# Side-chain swaps at a nanobody interface with a bacterial DUF6036 protein

The nanobody covers a largely helical surface near the C-terminal end of a bacterial DUF6036 domain-containing protein, where hydrophobic side chains lie among charged ones.

Target sequence: MLTVEKIKELFEALNEKLKLRGDIGEIGIIGGAVMCLVYQSRKATRDVNAIFKPTHVIRQCAAELAASYHLPTDWLNDAAKGYLQNTFKRQDVMNLSHLRIWAPEAEYMLAMKCLSARWDTHDREDVIFLIQFLKIDSAERVFKLIESYYPKKQIPPKTQFFIEEVFDPKEKKP

Starting nanobody: DVQLQASGGGSVQAGGSLRLSCVASQNIDSMDALGWYRQVPGSQRERVALILSGIPMIAGSVEGRFTISRDNAKNSIYLQMNNLKPEDSAVYYCRARRSGSYWGQGTQVTVSS

Computed backbone of the complex, before any changes:
């Protein structure tokens, strides 16, 4: 598990590798690393899922860090980049001399988490946190938010029931 | 078709504790939501605690005083109520949800000042 402190350390080390090469890098983090670094709703994550450029340079630097820090080779990966299909606002996370780290806005994170193929306990916890953080007051607002980012995707019934239950649908008889 | 049997209610003085139990007639592992609600006559039923897909949530009005838990081996849902106040007096109902909702018969909690 990568702690917030370890992730920041790895990004600083990555910045130094880029500096020595004379390269500038950009990393857009997604998934659990956003919850750790931006919202501090989680203290650790398994990996850093991201999009990054220059792709092959950052991949090579990440592999070197994996070796020296004794980490899995996929500690930094772009496995979910296919889910990043729509426009969304970015927020700055870390602004280093040769490396810039950004994350999507909270609204997009919520939509992406709701459509997670895994739909695991962390995804469900993150969804609850983001609903509260964004002060969303109905399941319908969550569904419209998802549709605005992913108009062609169907919300799985299990996800739909979960979101409805968060807002305690009103039932008038015991 | 799930039957829920609630128990553990009673009378207690303010500041006291009670533990409510709810036994299900079927395996609760498959339930999407497990919860406790309370109702005072003439008022709408209010949710006080929920386990939603394994994640516990407590209503703000009882946060820090109530805890929800489950025991899958016993098909049971529990509500631990500490530091009870007169405004906690109500009939408490357990709920389990799969595709539809199943409700317990209720158990009365009375907190005297």
């Amino acid at each position: 598990m990568l702690t917030v402190e370890k992730i920041k350390e790895l990004f600083e080390a990555l910045n130094e590798k880029l500096k020595l090469r004379g390269d500038i890098g950009e990393i857009g983090i997604i998934g659990g690393a956003v919850m750790c670094l931006v919202y501090q709703s989680r203290k650790a994550t398994r990996d850093v899922n991201a999009i990054f450029k220059p792709t092959h340079v950052i991949r090579q630097c990440a592999a070197e860090l994996a070796a020296s820090y004794h980490l899995p080779t996929d500690w930094l990966n772009d496995a979910a980049k296919g889910y990043l299909q729509n426009t969304f606002k970015r927020q700055d996370v870390m602004n280093l001399s040769h490396l810039r780290i950004w994350a999507p806005e909270a609204e997009y994170m919520l939509a992406m988490k709701c459509l997670s193929a895994r739909w695991d306990t962390h995804d469900r916890e993150d969804v609850i946190f983001l609903i509260q953080f964004l002060k969303i007051d109905s399941a319908e607002r969550v569904f419209k938010l998802i549709e605005s980012y992913y108009p062609k995707k169907q919300i799985p019934p299990k996800t739909q029931f979960f979101i409805e239950e968060v807002f305690d649908p009103k039932e008038k008889k015991p | 078709d799930v039957q829920l049997q609630a128990s553990g209610g009673g009378s207690v003085q303010a500041g006291g504790s009670l533990r409510l139990s709810c036994v299900a007639s079927q395996n609760i592992d498959s339930m999407d939501a497990l919860g406790w609600y309370r109702q005072v006559p003439g008022s709408q039923r209010e949710r006080v605690a929920l386990i939603l897909s394994g994640i516990p949530m407590i209503a703000g009005s009882v946060e820090g005083r109530f805890t929800i838990s489950r025991d899958n081996a016993k098909n049971s849902i529990y509500l631990q109520m500490n530091n009870l106040k007169p405004e906690d007096s109500a009939v408490y109902y357990c709920r389990a949800r799969r595709s539809g909702s199943y409700w317990g018969q209720g158990t009365q909690v009375t907190v005297s000042s």

Numbering is sequential along each chain and follows no antibody scheme. Residues named here with numbers above 113 belong to the target, and the rest to the binder. All structures and outcomes are computed, and none has been checked by experiment.

Initially, Leu52, Ser53 and Ile55 of the binder's CDR2 cover target Arg124, Glu125, Ile128, Phe162, Glu165 and Val166. Arg95 and Arg97 of CDR3 form salt bridges to Glu165, while framework Tyr37 and Arg47 engage Asp168. Each variant is built on and compared with the working design, meaning the best one so far.

## The patch around target Glu165 and Phe162

The variant L50Y/I55P/R97Y is predicted to be strongly damaging. It removes the Arg97 salt bridge to target Glu165, enlarges Leu50 beside that glutamate, and puts proline where Ile55 lies against Arg124, Glu125 and Ile128. No reliable binding pose emerges, and any of the swaps could be responsible.

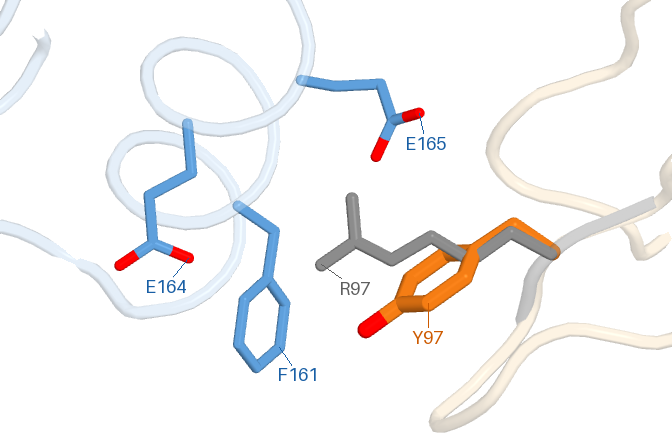
R97Y is laid onto the working design's pose near target Phe161, Glu164 and Glu165, with the old side chain gray, the new one orange and target residues blue. The close-ups each come from a single predicted structure, whose polar contacts are dashed; the text counts only contacts that most of the models share.

A33R/L52K is predicted to be severely damaging. Ala33 of CDR1 rests against target Glu165, and Leu52 against Phe162, Glu165 and Val166. Positive charges might seem suited to the glutamate, but the binder cannot be placed with confidence, perhaps because long, charged side chains fit this partly hydrophobic site poorly.

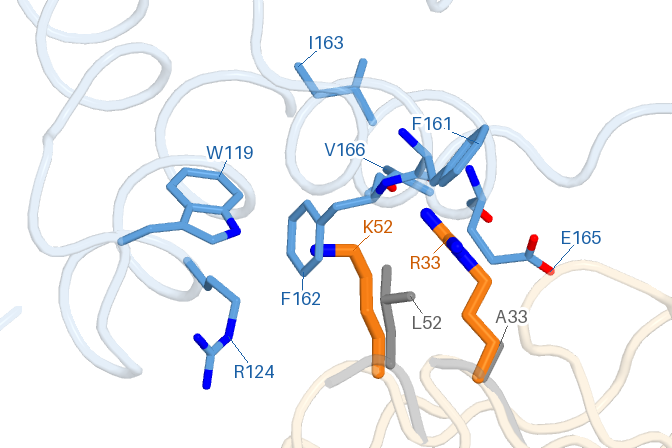
L52K and A33R are overlaid on the earlier pose near target Phe161, Phe162, Glu165 and Val166.

For M57I/R95K/R97N, the predicted effect is damaging. Met57 of CDR2 only grazes target Ile128 and Val166, whereas both arginines pair with Glu165. Shortening one cation and neutralizing the other plausibly weakens that pairing, although the new contacts are uncertain.

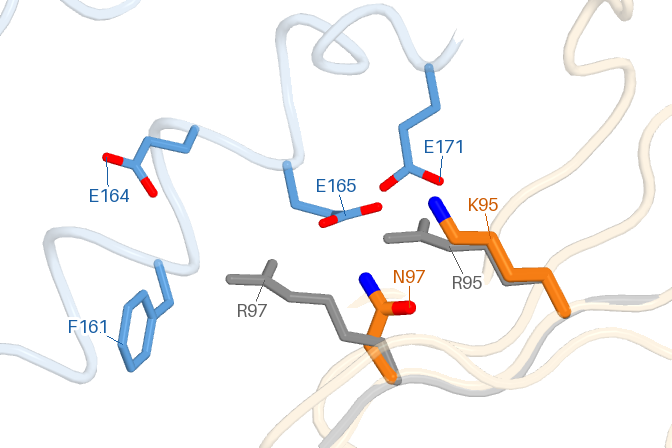
R97N and R95K are superimposed on the earlier pose beside target Glu165 and Glu171.

Combining M57Q/R95L/S101Y is predicted to be strongly damaging. Leucine cannot reproduce the Arg95 salt bridge to target Glu165, while the other swaps alter marginal contacts, including that of CDR3 Ser101 with Glu171. The lost charge is a possible cause, but there is no dependable pose to inspect.

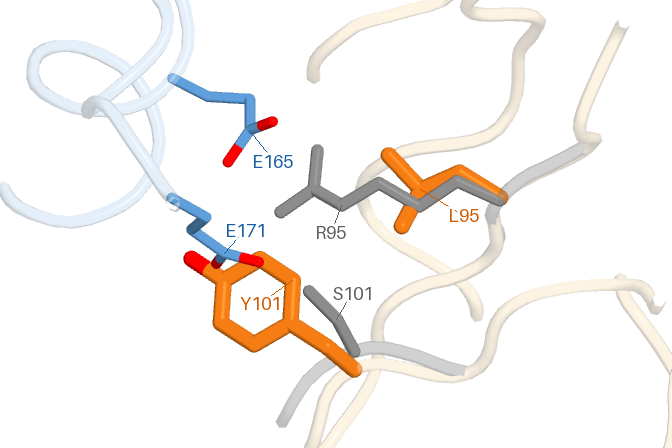
S101Y and R95L are laid onto the earlier pose with target Glu165 and Glu171.

The CDR2 pair S53Y/I55R is predicted to be very damaging. Ser53 sits against target Arg124 and Phe162, with a backbone hydrogen bond to Arg124. Tyrosine may crowd this spot, and arginine at 55 would bring like charge close to Arg124. The resulting arrangement is unresolved.

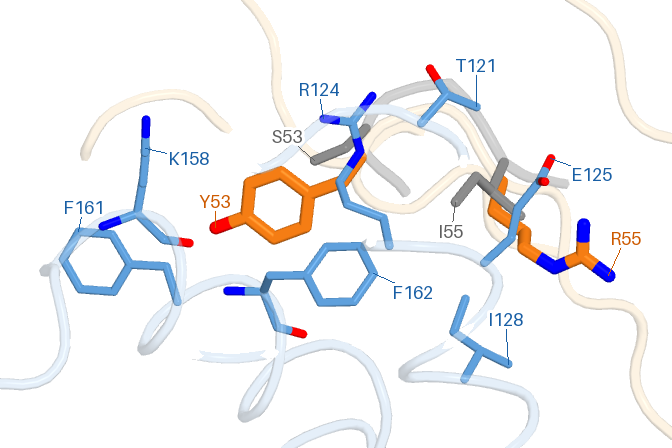
I55R and S53Y are overlaid on the earlier pose near target Arg124, Glu125, Ile128 and Phe162.

A severely damaging effect is predicted for L52I/R97Y. Isoleucine stays hydrophobic but branches nearer the backbone, which may spoil the fit to target Phe162 and Val166, and tyrosine forfeits a salt bridge to Glu165. No trustworthy pose results, and the starting nanobody remains the working design.

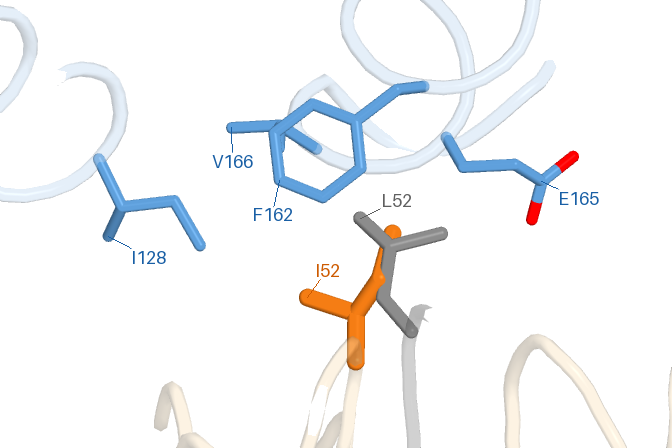
L52I is shown with target Ile128, Phe162, Glu165 and Val166.

## CDR2 and CDR3 across the target helices

I55V/R97K is predicted to be advantageous and becomes the working design. The smaller Val55 still reaches target Arg124, Glu125 and Ile128. Lys97 keeps the Glu165 salt bridge and adds packing against Phe161, which binder Asp32 now also meets. Contacts of Ala33 with Glu165 and Arg45 with Pro174 are lost. Covering Phe161 while preserving charge may explain the gain, though neither swap is tested alone.

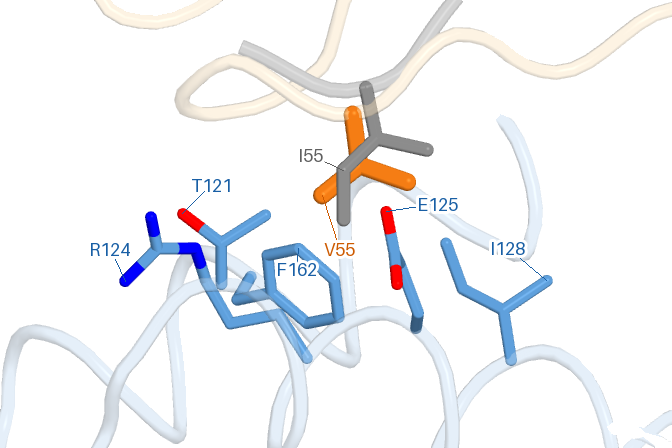
I55V is shown with target Arg124, Glu125 and Ile128.

S53L/R95Y is predicted to be damaging. Leu53 retains the backbone hydrogen bond to target Arg124 and adds contact with Phe161. However, Arg95 bridges both Glu165 and Glu171 in the working design, whereas Tyr95 merely brushes Glu165. The binder shifts, and Lys97 also loses its Glu165 salt bridge. These electrostatic losses probably outweigh the added packing.

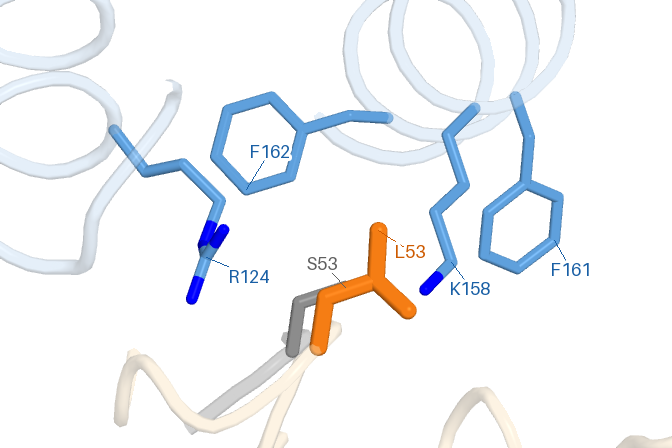
S53L appears beside target Arg124, Lys158, Phe161 and Phe162.

With L52Y/S101Y, the predicted effect is strongly damaging. One tyrosine replaces the leucine lying against target Phe162, Glu165 and Val166, and the other replaces a serine now hydrogen-bonded to Glu171. The binder has no well-defined placement, possibly because the rings are too bulky.

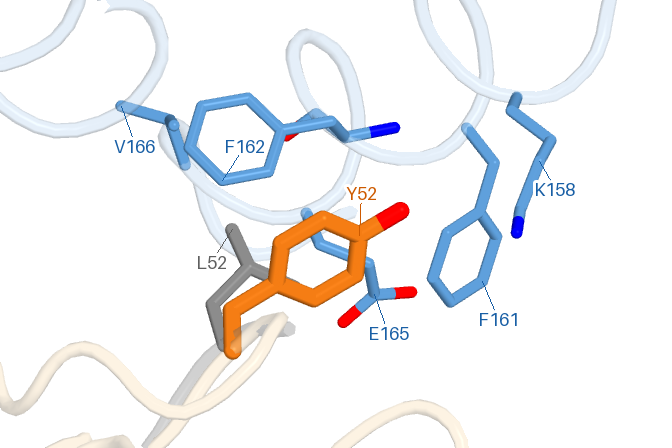
L52Y is laid onto the earlier pose near target Phe161, Phe162, Glu165 and Val166.

The variant L52F/R95Y/R98K is predicted to be severely damaging. Arg98 of CDR3 has no lasting target contact, so suspicion falls on the enlarged side chain at 52 and the removal of the Arg95 salt bridges. No reliable complex is obtained.

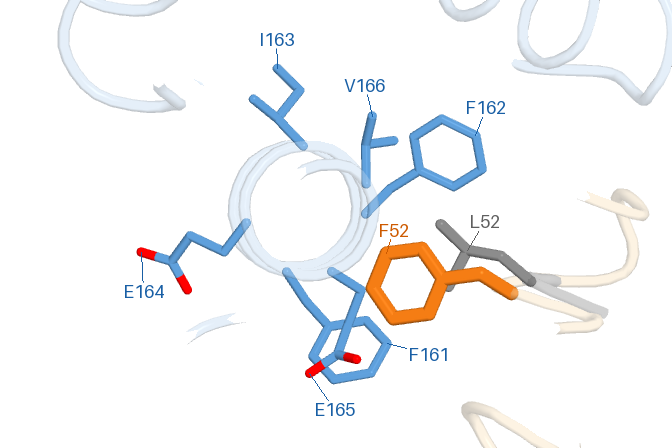
L52F is overlaid on the earlier pose along target Phe161 to Val166.

L50S/L52F/R98L is predicted to be very damaging. Leu50 only skims target Glu165, and Arg95 is retained, yet the pose is again uncertain. The recurrence of L52F suggests, without proving, that an aromatic ring fits the leucine's site poorly.

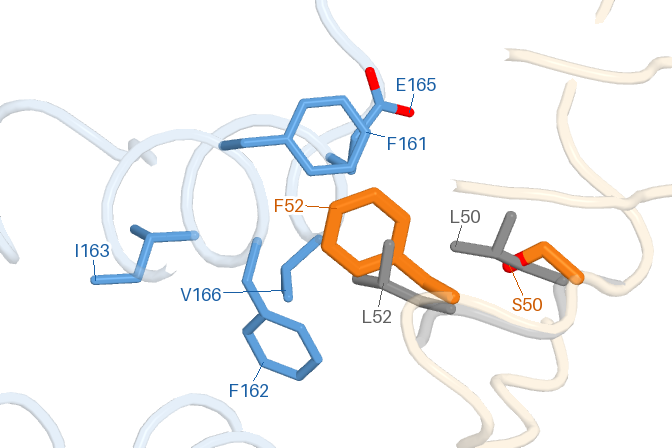
L52F and L50S are superimposed on the earlier pose near target Phe162, Glu165 and Val166.

## The edge at target Lys158 and Phe161

The pair S53M/S101E is predicted to be advantageous and joins the working design. Met53 preserves the serine's contacts with target Arg124 and Phe162 and extends to Lys158. Glu101 gives up the hydrogen bond to Glu171, Arg95 loses its bridge to that residue, and Lys97 packs less against Glu165. Since the CDR3 changes are losses, the reach of the flexible methionine is the likelier benefit.

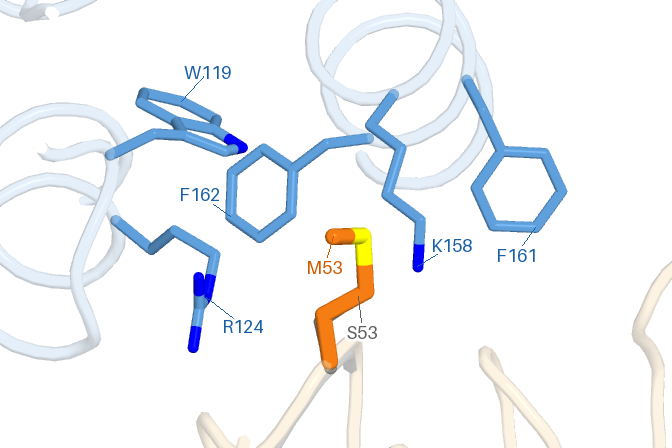
S53M is shown among target Trp119, Arg124, Lys158, Phe161 and Phe162.

D32N/L52F is predicted to be strongly damaging. Asp32 of CDR1 now forms a salt bridge with target Lys158 and lies against Phe161. Asparagine removes that charge, while phenylalanine again adds bulk at 52. Either could contribute, and the new contacts cannot be assigned.

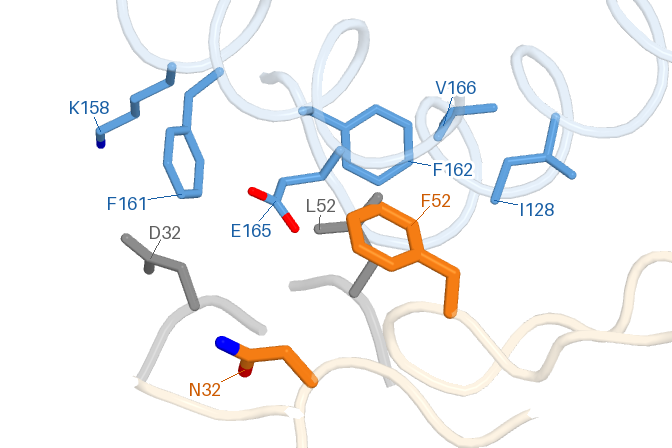
L52F and D32N appear with target Lys158, Phe161, Phe162 and Glu165.

A damaging effect is predicted for M53E/M57L. Leu57 touches target Ile128 as methionine does. Glu53 keeps the backbone bond to Arg124 and gains a hydrogen bond to Trp119, but no longer packs against Lys158. Placing a carboxylate against Phe162 may cost more in lost hydration than the new bond returns.

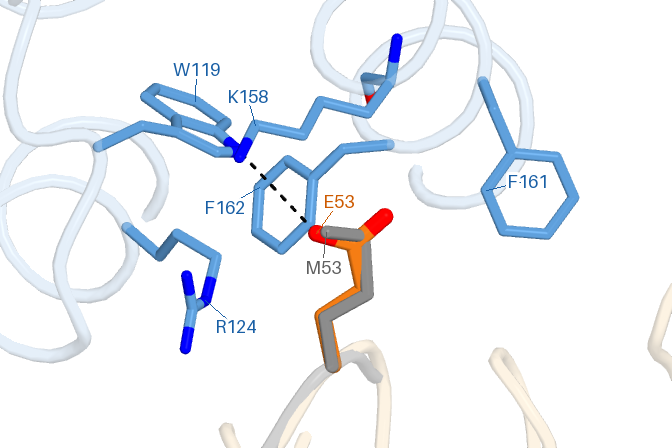
M53E is shown with target Trp119, Arg124, Lys158 and Phe162.

## CDR1 and its neighbors along Phe161 to Val166

A33I/K97I is predicted to be severely damaging. Ala33 has only a glancing contact with target Glu165, whereas Lys97 pairs with it and leans on Phe161. The swaps remove that charge and introduce two β-branched side chains, which may fit poorly. No convincing pose is found.

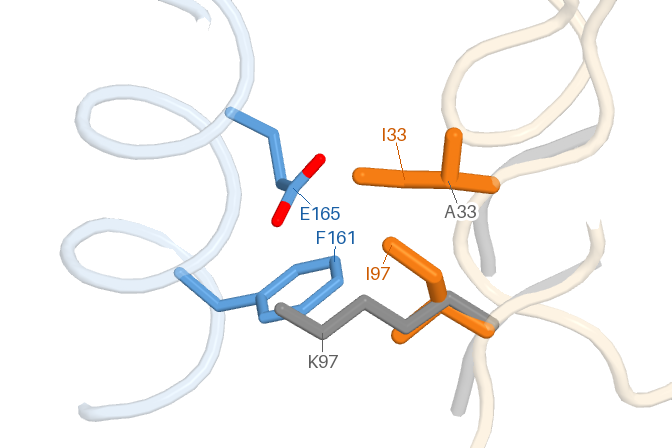
K97I and A33I are laid onto the earlier pose beside target Phe161 and Glu165.

For D32N/L50T/R98Y, the predicted outcome is damaging. Asn32 stays against target Phe161 but loses the Lys158 salt bridge. Thr50 drops a faint contact with Glu165, and Tyr98 grazes Phe161 much as arginine does. The missing bridge is the most evident explanation, despite a new contact between binder Tyr37 and target Pro169.

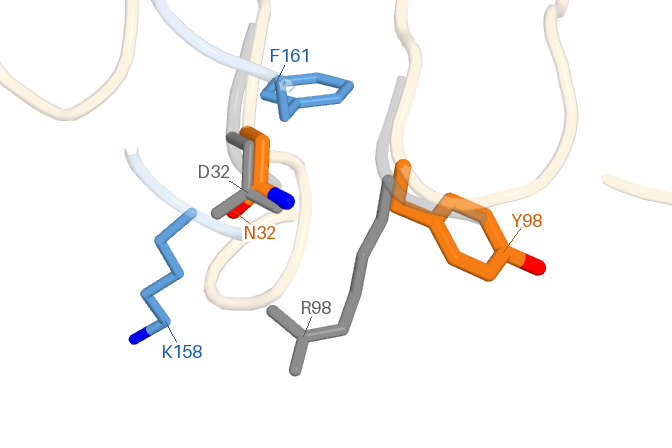
D32N and R98Y are shown with target Lys158 and Phe161.

A33L/G54N/M57L is predicted to be advantageous, and all three swaps are kept. Leu33 packs against target Phe161 and Glu165, Asn54 of CDR2 lightly touches Thr121 and Arg124, and residue 57 moves from Ile128 to Val166. Leu52 exchanges Val166 for Phe161, while Asp32 leaves Phe161 and Lys97 loses its Glu165 salt bridge. Better hydrophobic packing may compensate, but the gain cannot be assigned to one swap.

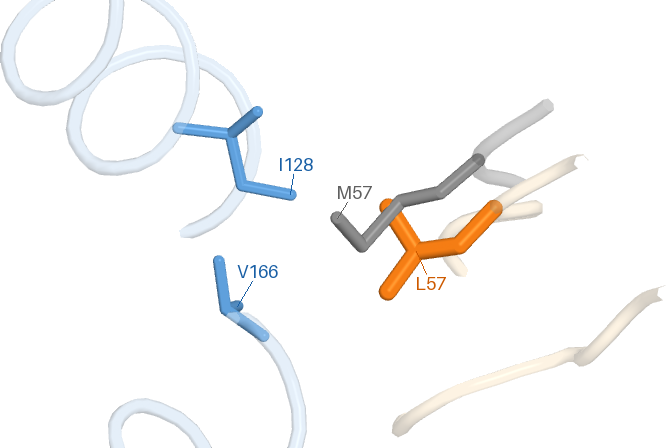
M57L is shown with target Ile128 and Val166.

## The interface as a whole

The best design carries A33L/S53M/G54N/I55V/M57L/R97K/S101E. Its interface is modelled with confidence and predicted to be far better than that of the starting nanobody.

Final nanobody: DVQLQASGGGSVQAGGSLRLSCVASQNIDSMDLLGWYRQVPGSQRERVALILMNVPLIAGSVEGRFTISRDNAKNSIYLQMNNLKPEDSAVYYCRAKRSGEYWGQGTQVTVSS

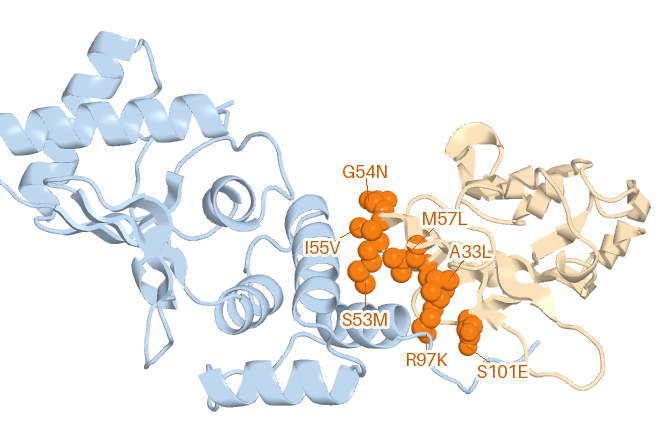
The whole final complex shows the target in pale blue and the binder in pale orange, with side chains that differ from the start as orange spheres.

The predictions favor nonaromatic, hydrophobic side chains over the target helices. Binder Leu33, Leu52 and Met53 together cover target Phe161 and Phe162, Val55 lies against Arg124, Glu125 and Ile128, and Leu57 meets Val166. Complementary charges flank this packing, with Asp32 paired to Lys158 and Arg95 to Glu165. Backbone hydrogen bonds link Met53 to Arg124 and framework Arg47 to Glu165 and Val166, while Arg45 and Trp103 rest on the target's C-terminal tail.

Every variant that replaces Leu52, replaces Arg95, or neutralizes position 32 or 97 is predicted to be damaging, although Lys97 ends up contacting Phe161 without a salt bridge. Tyrosine or glutamate at 53 and proline or arginine at 55 also occur only in disfavored variants. Because the swaps always come in combination, these preferences are inferences. On balance, the predictions favor keeping the central leucine and the charge pairs while extending aliphatic contact around them.